The target was the FAD assembly factor SdhE.

Target sequence: MNQSLGLTEYYQRFISLHCKLVHNHEFKMDDFRKRLLYKASHRGMKEADRLIGDFALARIGTLSESQLTSFDLLLDESDNDLLKWIMEREEIPGWVDSNLITEIINFNNEQ

Starting binder: PSMEEIEGMSPEERMAYFESQMRLMAEFKELAPQFEELWAKIMAAGEATEAEEAEIKRLLEQLEGVFEKLQQ

Predicted starting complex, target first:
Amino acid sequence: MNQSLGLTEYYQRFISLHCKLVHNHEFKMDDFRKRLLYKASHRGMKEADRLIGDFALARIGTLSESQLTSFDLLLDESDNDLLKWIMEREEIPGWVDSNLITEIINFNNEQ
Amino acid sequence: PSMEEIEGMSPEERMAYFESQMRLMAEFKELAPQFEELWAKIMAAGEATEAEEAEIKRLLEQLEGVFEKLQQ
């Protein structure tokens, strides 16, 4: 008696689940990107605002989720340390995502 | 957690949280095609064996479990 309905129910639950998952994840990541853009654009030093904020404005929407978490960690550093790594090319601590620093450098060189 | 709670974490805590979320998303993306493939096989045959119905249910329960963890 309800084998067809039962099987259809499994599929409907799968579709609903898939839709909810995509929506919830995208919303969470979009909000995270907005907060990181704000942090990148509201430093304390004008040069940091320009170098990091302009990069974020251009790339925050396209950074991978892994890159976003690296960027978040980077934004917790002082403007002076960031500028030393980006402008003065000082040796980067091992925990810093050197590929991300390179992207920021390349972006600003191409402006 | 709410976005306010995520904002209140340390950067290291947020990194761990989002890495966990990425792993769960990857698990879902691995399992979902298995469900779809089995479903398509059942629909083409017009019926499910007892084993196939059990497997569809098992896959769905696994997917629901992953989704529940993602809602943390």

The target–binder structures described here were modeled, and every binding outcome was predicted from them rather than measured.

## Step 1: R14→N

The change R14→N, in the binder's second helix, was expected to hurt badly. The arginine had formed a salt bridge with target D72 while lying near the like charge of target K39. The shorter, neutral asparagine only grazed target R35, and nearby contacts shifted. Losing the bridge probably cost more than any relief from repulsion returned. The starting binder remained the current lead.

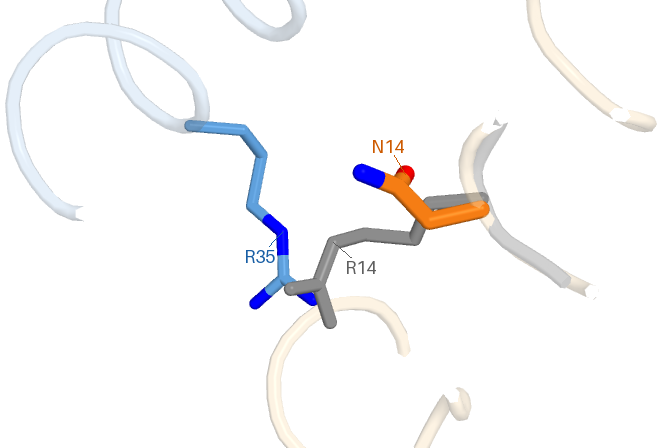
R14→N near target R35, with the old binder laid onto the new pose; in close-ups the old side chain is gray, the new one orange and target residues blue. Each close-up shows one of several predicted models, with close polar atoms joined by dashes; some don't hold up in repeat predictions, and the text doesn't count them.

## Step 2: F67→L

In the binder's third helix, F67→L made little predicted difference and was not kept. Leucine rested against target L17, K20 and L21 just as phenylalanine had, suggesting that this patch could accept a hydrophobic side chain without a ring. Elsewhere, binder E53 gained a hydrogen bond to target Y10, while binder P11 and F28 lost touch with target L73 and L17, respectively.

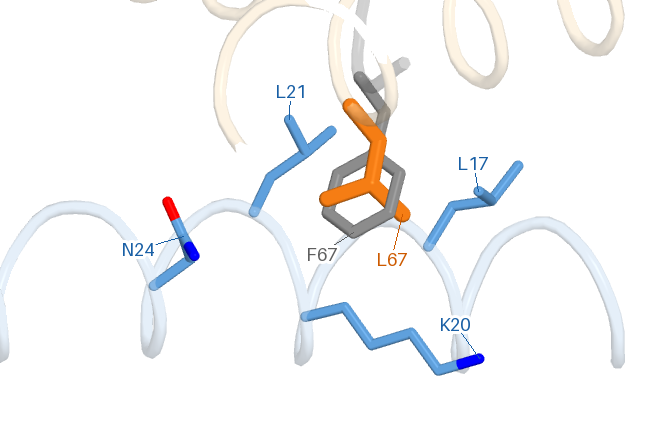
F67→L beside target L17, K20, L21 and N24.

## Step 3: E4→M

With E4→M in its first helix, the binder performed about as well as the current lead in silico. The glutamate had only brushed target R35, and methionine found no lasting partner, so there was apparently little to lose. The change was set aside.

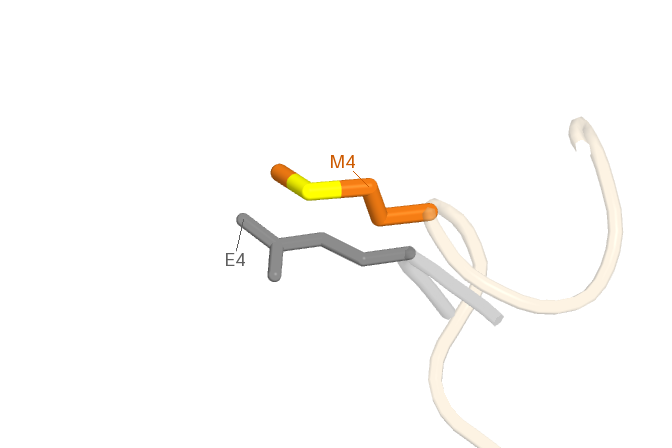
E4→M, with no target residue close enough to be drawn.

## Step 4: E36→G

The second-helix change E36→G was expected neither to help nor to hurt. Glutamate had leaned against target F14, whereas glycine made no consistent contact. Binder A32, F35, L60 and L63 also met that ring, which may have made the glutamate dispensable. The current lead kept E36.

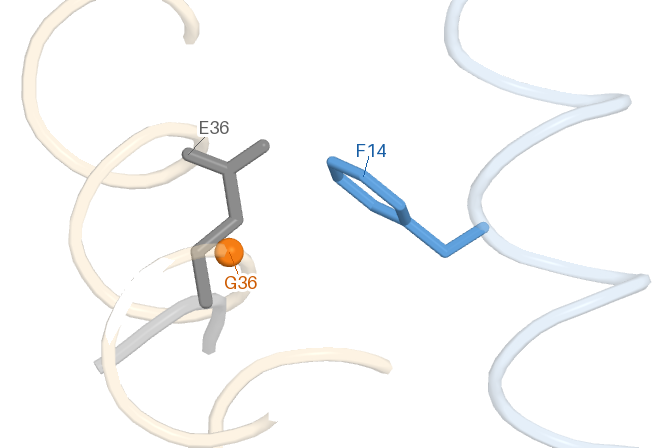
E36→G next to target F14.

## Step 5: M15→Q

M15→Q, also in the second helix, left the prediction essentially level and was not adopted. Methionine had touched target T69 and L73, and glutamine held on to L73 alone. A polar side chain of similar length seemed adequate here.

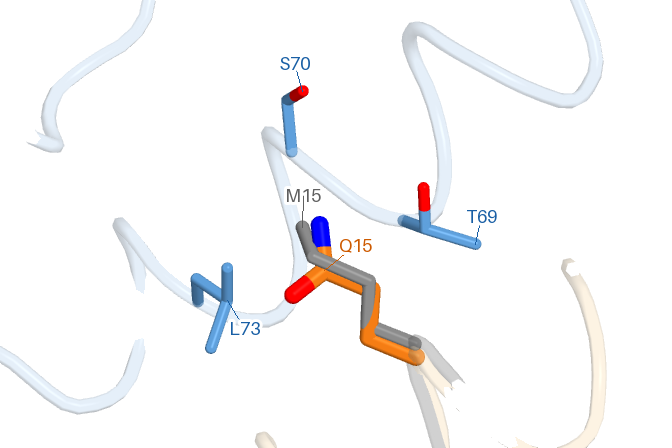
M15→Q with target T69, S70 and L73.

## Step 6: R14→Q

The variant carrying R14→Q underperformed the current lead by a wide margin in silico and was dropped. Glutamine made only glancing contact with target R35, and the salt bridge to target D72 disappeared. Binder M3 also parted from target R35, and binder P11 from target D76. As this longer amide failed much as asparagine had, the position probably depended on arginine's charge together with its reach.

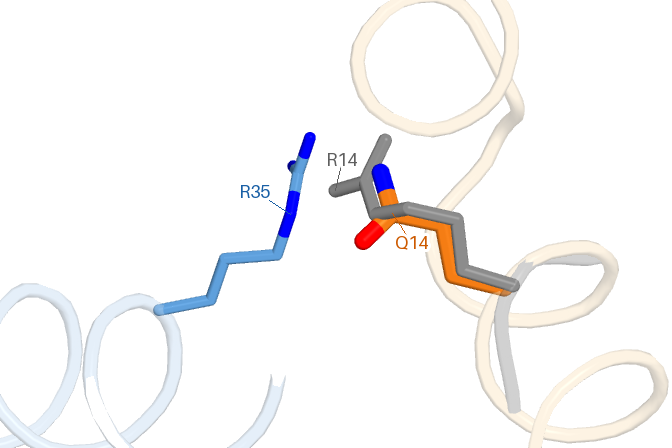
R14→Q near target R35, with the old binder laid onto the new pose.

## Step 7: Y17→S

Y17→S, in the second helix, was expected to hurt and was not carried forward. Tyrosine had formed a hydrogen bond with target K28, but serine had no stable contact with the target. Although both carry a hydroxyl, serine presumably held it too close to the backbone to span the gap. Neighboring binder F18 also lost contact with target K28, and a new backbone hydrogen bond between binder L70 and that lysine apparently did not compensate.

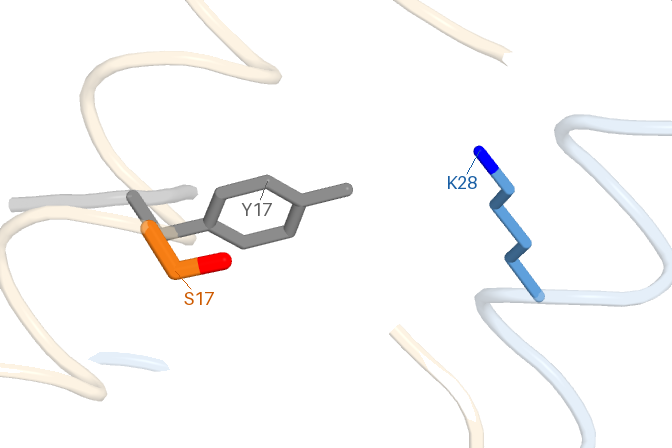
Y17→S beside target K28.

## Step 8: I56→Y

In silico, the third-helix change I56→Y underperformed severely, and it was discarded. Isoleucine had sat against target Y10. The variant could not be placed on the target with confidence, so its contacts offered no explanation. One possibility was that the long, rigid ring did not fit a space suited to a compact, branched side chain.

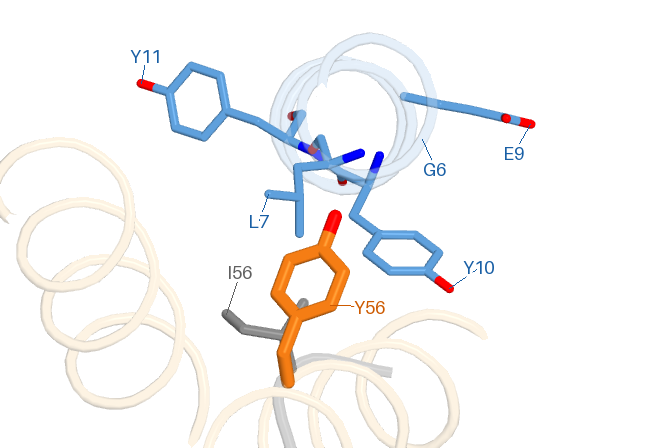
I56→Y among target L7, Y10 and Y11, with the variant laid onto the earlier design's pose.

## Step 9: F28→Y

Adding a hydroxyl through F28→Y, midway along the second helix, was predicted to be roughly neutral. Phenylalanine had nestled among target L17, H18 and L21. Tyrosine stayed against H18 and L21 and formed a hydrogen bond to the histidine, but gave up L17. The polar gain and hydrophobic loss may have canceled out, and the current lead retained F28.

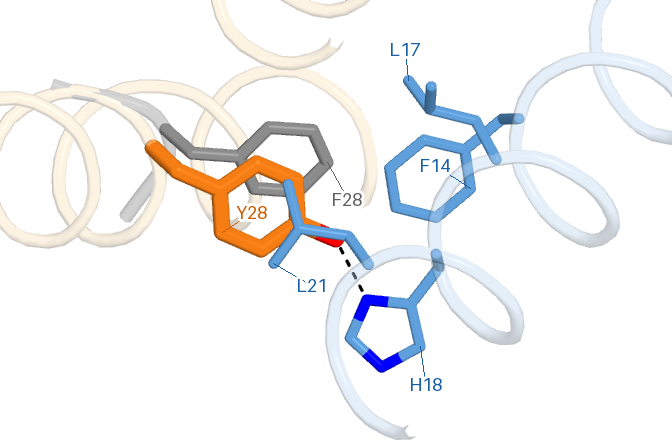
F28→Y with target F14, L17, H18 and L21.

## Step 10: W39→F

Farther along the second helix, W39→F came out about even with the current lead in silico and was not taken up. Phenylalanine reached target L7 and Y11, as tryptophan had. Neither the larger ring system nor its NH group appeared necessary for this contact.

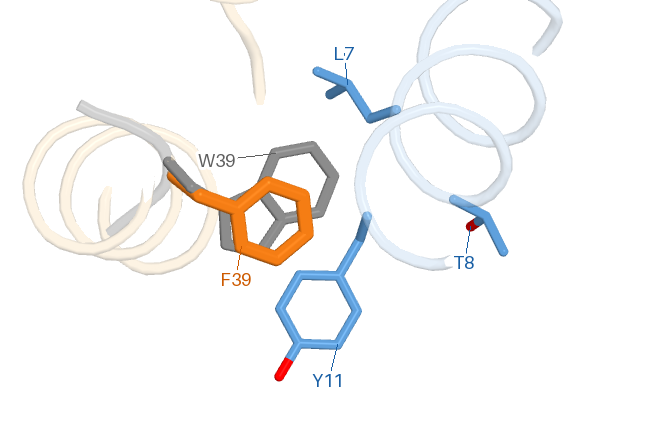
W39→F facing target L7, T8 and Y11.

## Step 11: F28→N

F28→N was expected to hurt greatly and was rejected. The original ring had covered target L17, H18 and L21, but the variant yielded no reliable model of the complex from which to read new contacts. Given that tyrosine had been tolerated, the likely problem was the loss of a large hydrophobic surface, which small, polar asparagine could not supply.

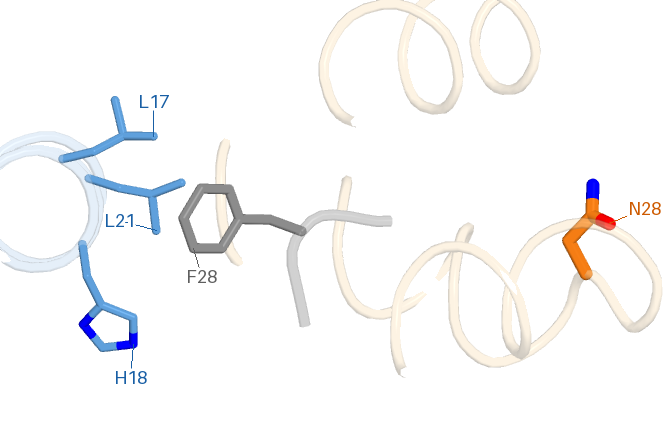
F28→N near target L17, H18 and L21, with the variant laid onto the earlier design's pose.

## Step 12: M25→Q

After the second-helix change M25→Q, the binder underperformed heavily in silico, so methionine stayed. Both side chains lay against target L21 and H25, and the local contacts alone therefore did not explain the drop. Placing an amide against leucine may have cost it favorable interactions with water without offering a replacement. Farther away, binder F18 lost target K28 and T69, and binder P11 lost target L73, hinting at a shift in how the helix sat.

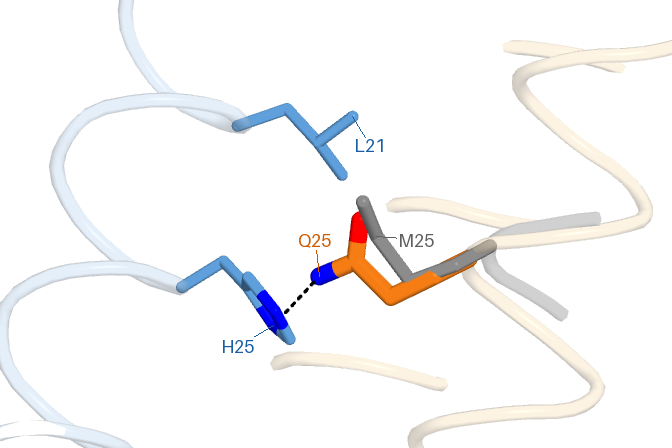
M25→Q against target L21 and H25.

## Step 13: I6→V

Trimming a first-helix side chain with I6→V had no appreciable effect in silico. Neither isoleucine nor valine engaged the target consistently, which probably explained why so conservative a change mattered little. The current lead was left as it was.

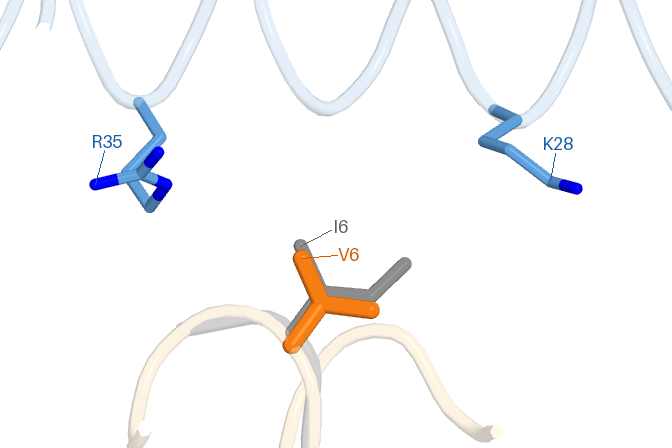
I6→V with target K28 and R35.

## Step 14: Y17→E

The Y17→E variant underperformed the current lead in silico and went no further. Although glutamate can pair with lysine, it formed no persistent contact here, and tyrosine's hydrogen bond to target K28 was lost. Binder M3, P11 and F18 also separated from target D31, L73 and K28, respectively. Taken with the serine result, this suggested that the ring's reach and rigidity positioned the hydrogen bond, and that an opposite charge alone was no substitute.

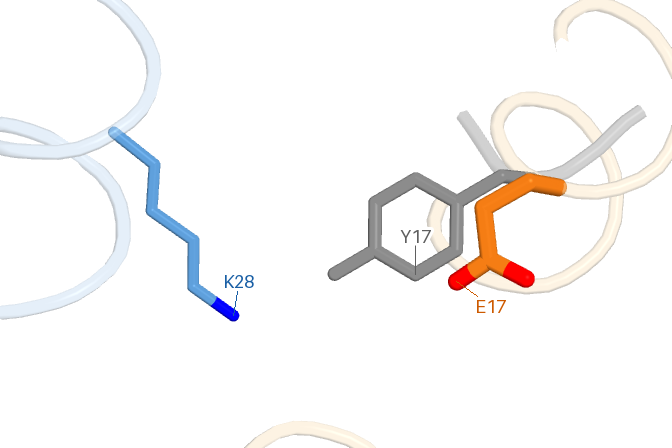
Y17→E near target K28.

## Step 15: K57→R

No real gain or loss was expected from K57→R in the third helix. Arginine lay along target Y10 as lysine had, and the two long, positively charged side chains seemed interchangeable there. Lysine was retained.

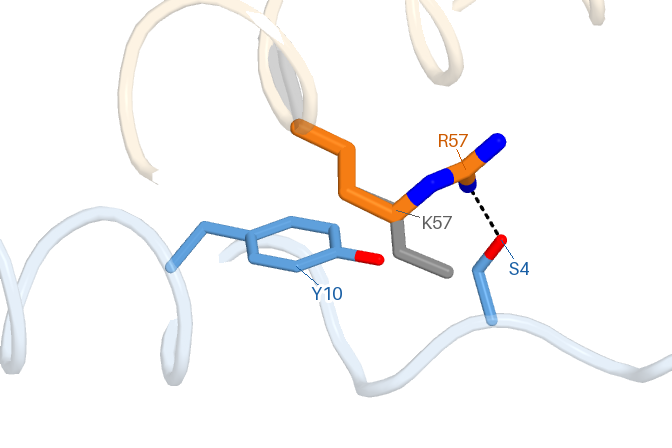
K57→R beside target S4 and Y10.

## Step 16: W39→H

W39→H roughly matched the current lead in silico and was not kept. The smaller, more polar histidine preserved tryptophan's contact with target Y11 but no longer reached target L7. Binder I42 picked up that leucine instead, perhaps offsetting the loss.

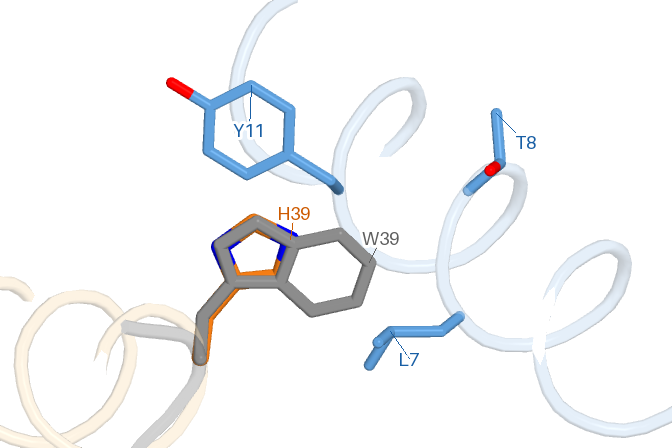
W39→H with target L7, T8 and Y11.

## Step 17: F18→Y

The second-helix change F18→Y outperformed the current lead in silico. Phenylalanine had contacted target K28, M29, F32 and T69. Tyrosine kept F32 and T69, left K28 and M29, and settled against target D72, forming a hydrogen bond with it. The gain plausibly came from keeping a ring against the target's hydrophobic surface while offering a hydroxyl to the adjacent carboxylate.

In the same model, binder R14 no longer lay near the like charge of target K39, and binder P11 lost contact with target L73 and D76. This variant became the current lead.

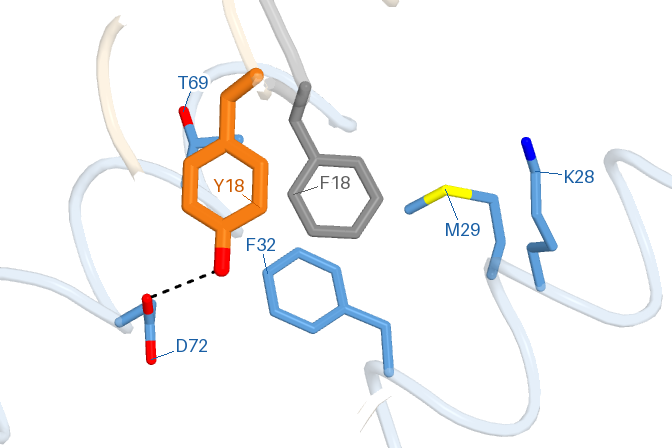
F18→Y among target K28, M29, F32, T69 and D72.

## Step 18: E7→M

Made in the first helix of the binder already carrying Y18, E7→M was expected to help. Glutamate had rested against target R35 and formed a salt bridge with it. Methionine gave up the bridge but stayed against R35 and also reached target F32 and L36. Covering those hydrophobic side chains was probably worth more than a charge pair that had to compete with water.

Binder M3 gained contact with target K28, as did binder E4 with target R35. Binder R14 was again close to target K39, so that proximity did not prevent a predicted improvement. The change was carried forward.

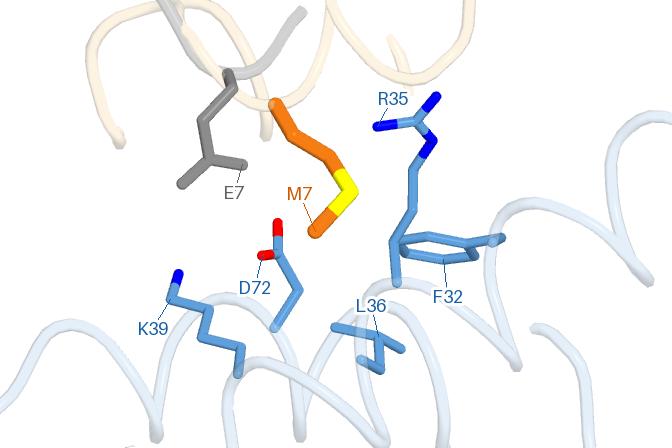
E7→M with target F32, R35, L36, K39 and D72.

## The final design

The best design combined E7→M/F18→Y and far outperformed the starting binder in silico, with a confidently modeled interface.

Final binder: PSMEEIMGMSPEERMAYYESQMRLMAEFKELAPQFEELWAKIMAAGEATEAEEAEIKRLLEQLEGVFEKLQQ

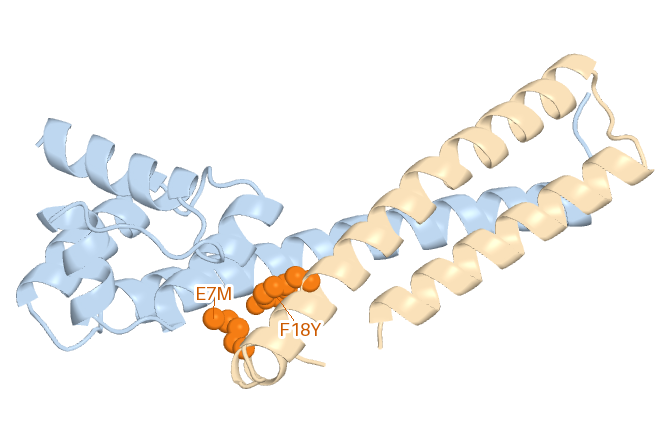
The whole final complex, with the target pale blue, the binder pale orange and the side chains changed by E7→M/F18→Y as orange spheres.

## What the predictions favored

Around target F32, L36 and D72, the predictions favored hydrophobic coverage combined with well-placed polar groups. Methionine at binder position 7 covered target F32 and L36, while tyrosine at 18 met the same phenylalanine and hydrogen-bonded to target D72. Arginine was strongly preferred to neutral amides at binder position 14, and in the final model it formed salt bridges with target D72 and D76. At binder position 17, tyrosine reached target K28 where serine and glutamate did not.

Along the target helix running from L7 to H25, the models favored nonpolar side chains of suitable size: methionine at binder position 25 against target L21 and H25, an aromatic ring at 28 beside target H18 and L21, and isoleucine at 56 against target Y10. There was more freedom at binder position 39, where phenylalanine or histidine served, and at 67, where leucine did. The changes tried at binder positions 4, 6, 15, 36 and 57 were also about neutral. Binder F35 and L60 lay against target F14, and binder E64 paired with target R13, but their importance was not tested.

The changes to avoid, according to these predictions, were neutral amides at binder position 14, shorter polar side chains at 17, amides in place of the hydrophobic residues at 25 and 28, and a bulky ring such as tyrosine's at 56.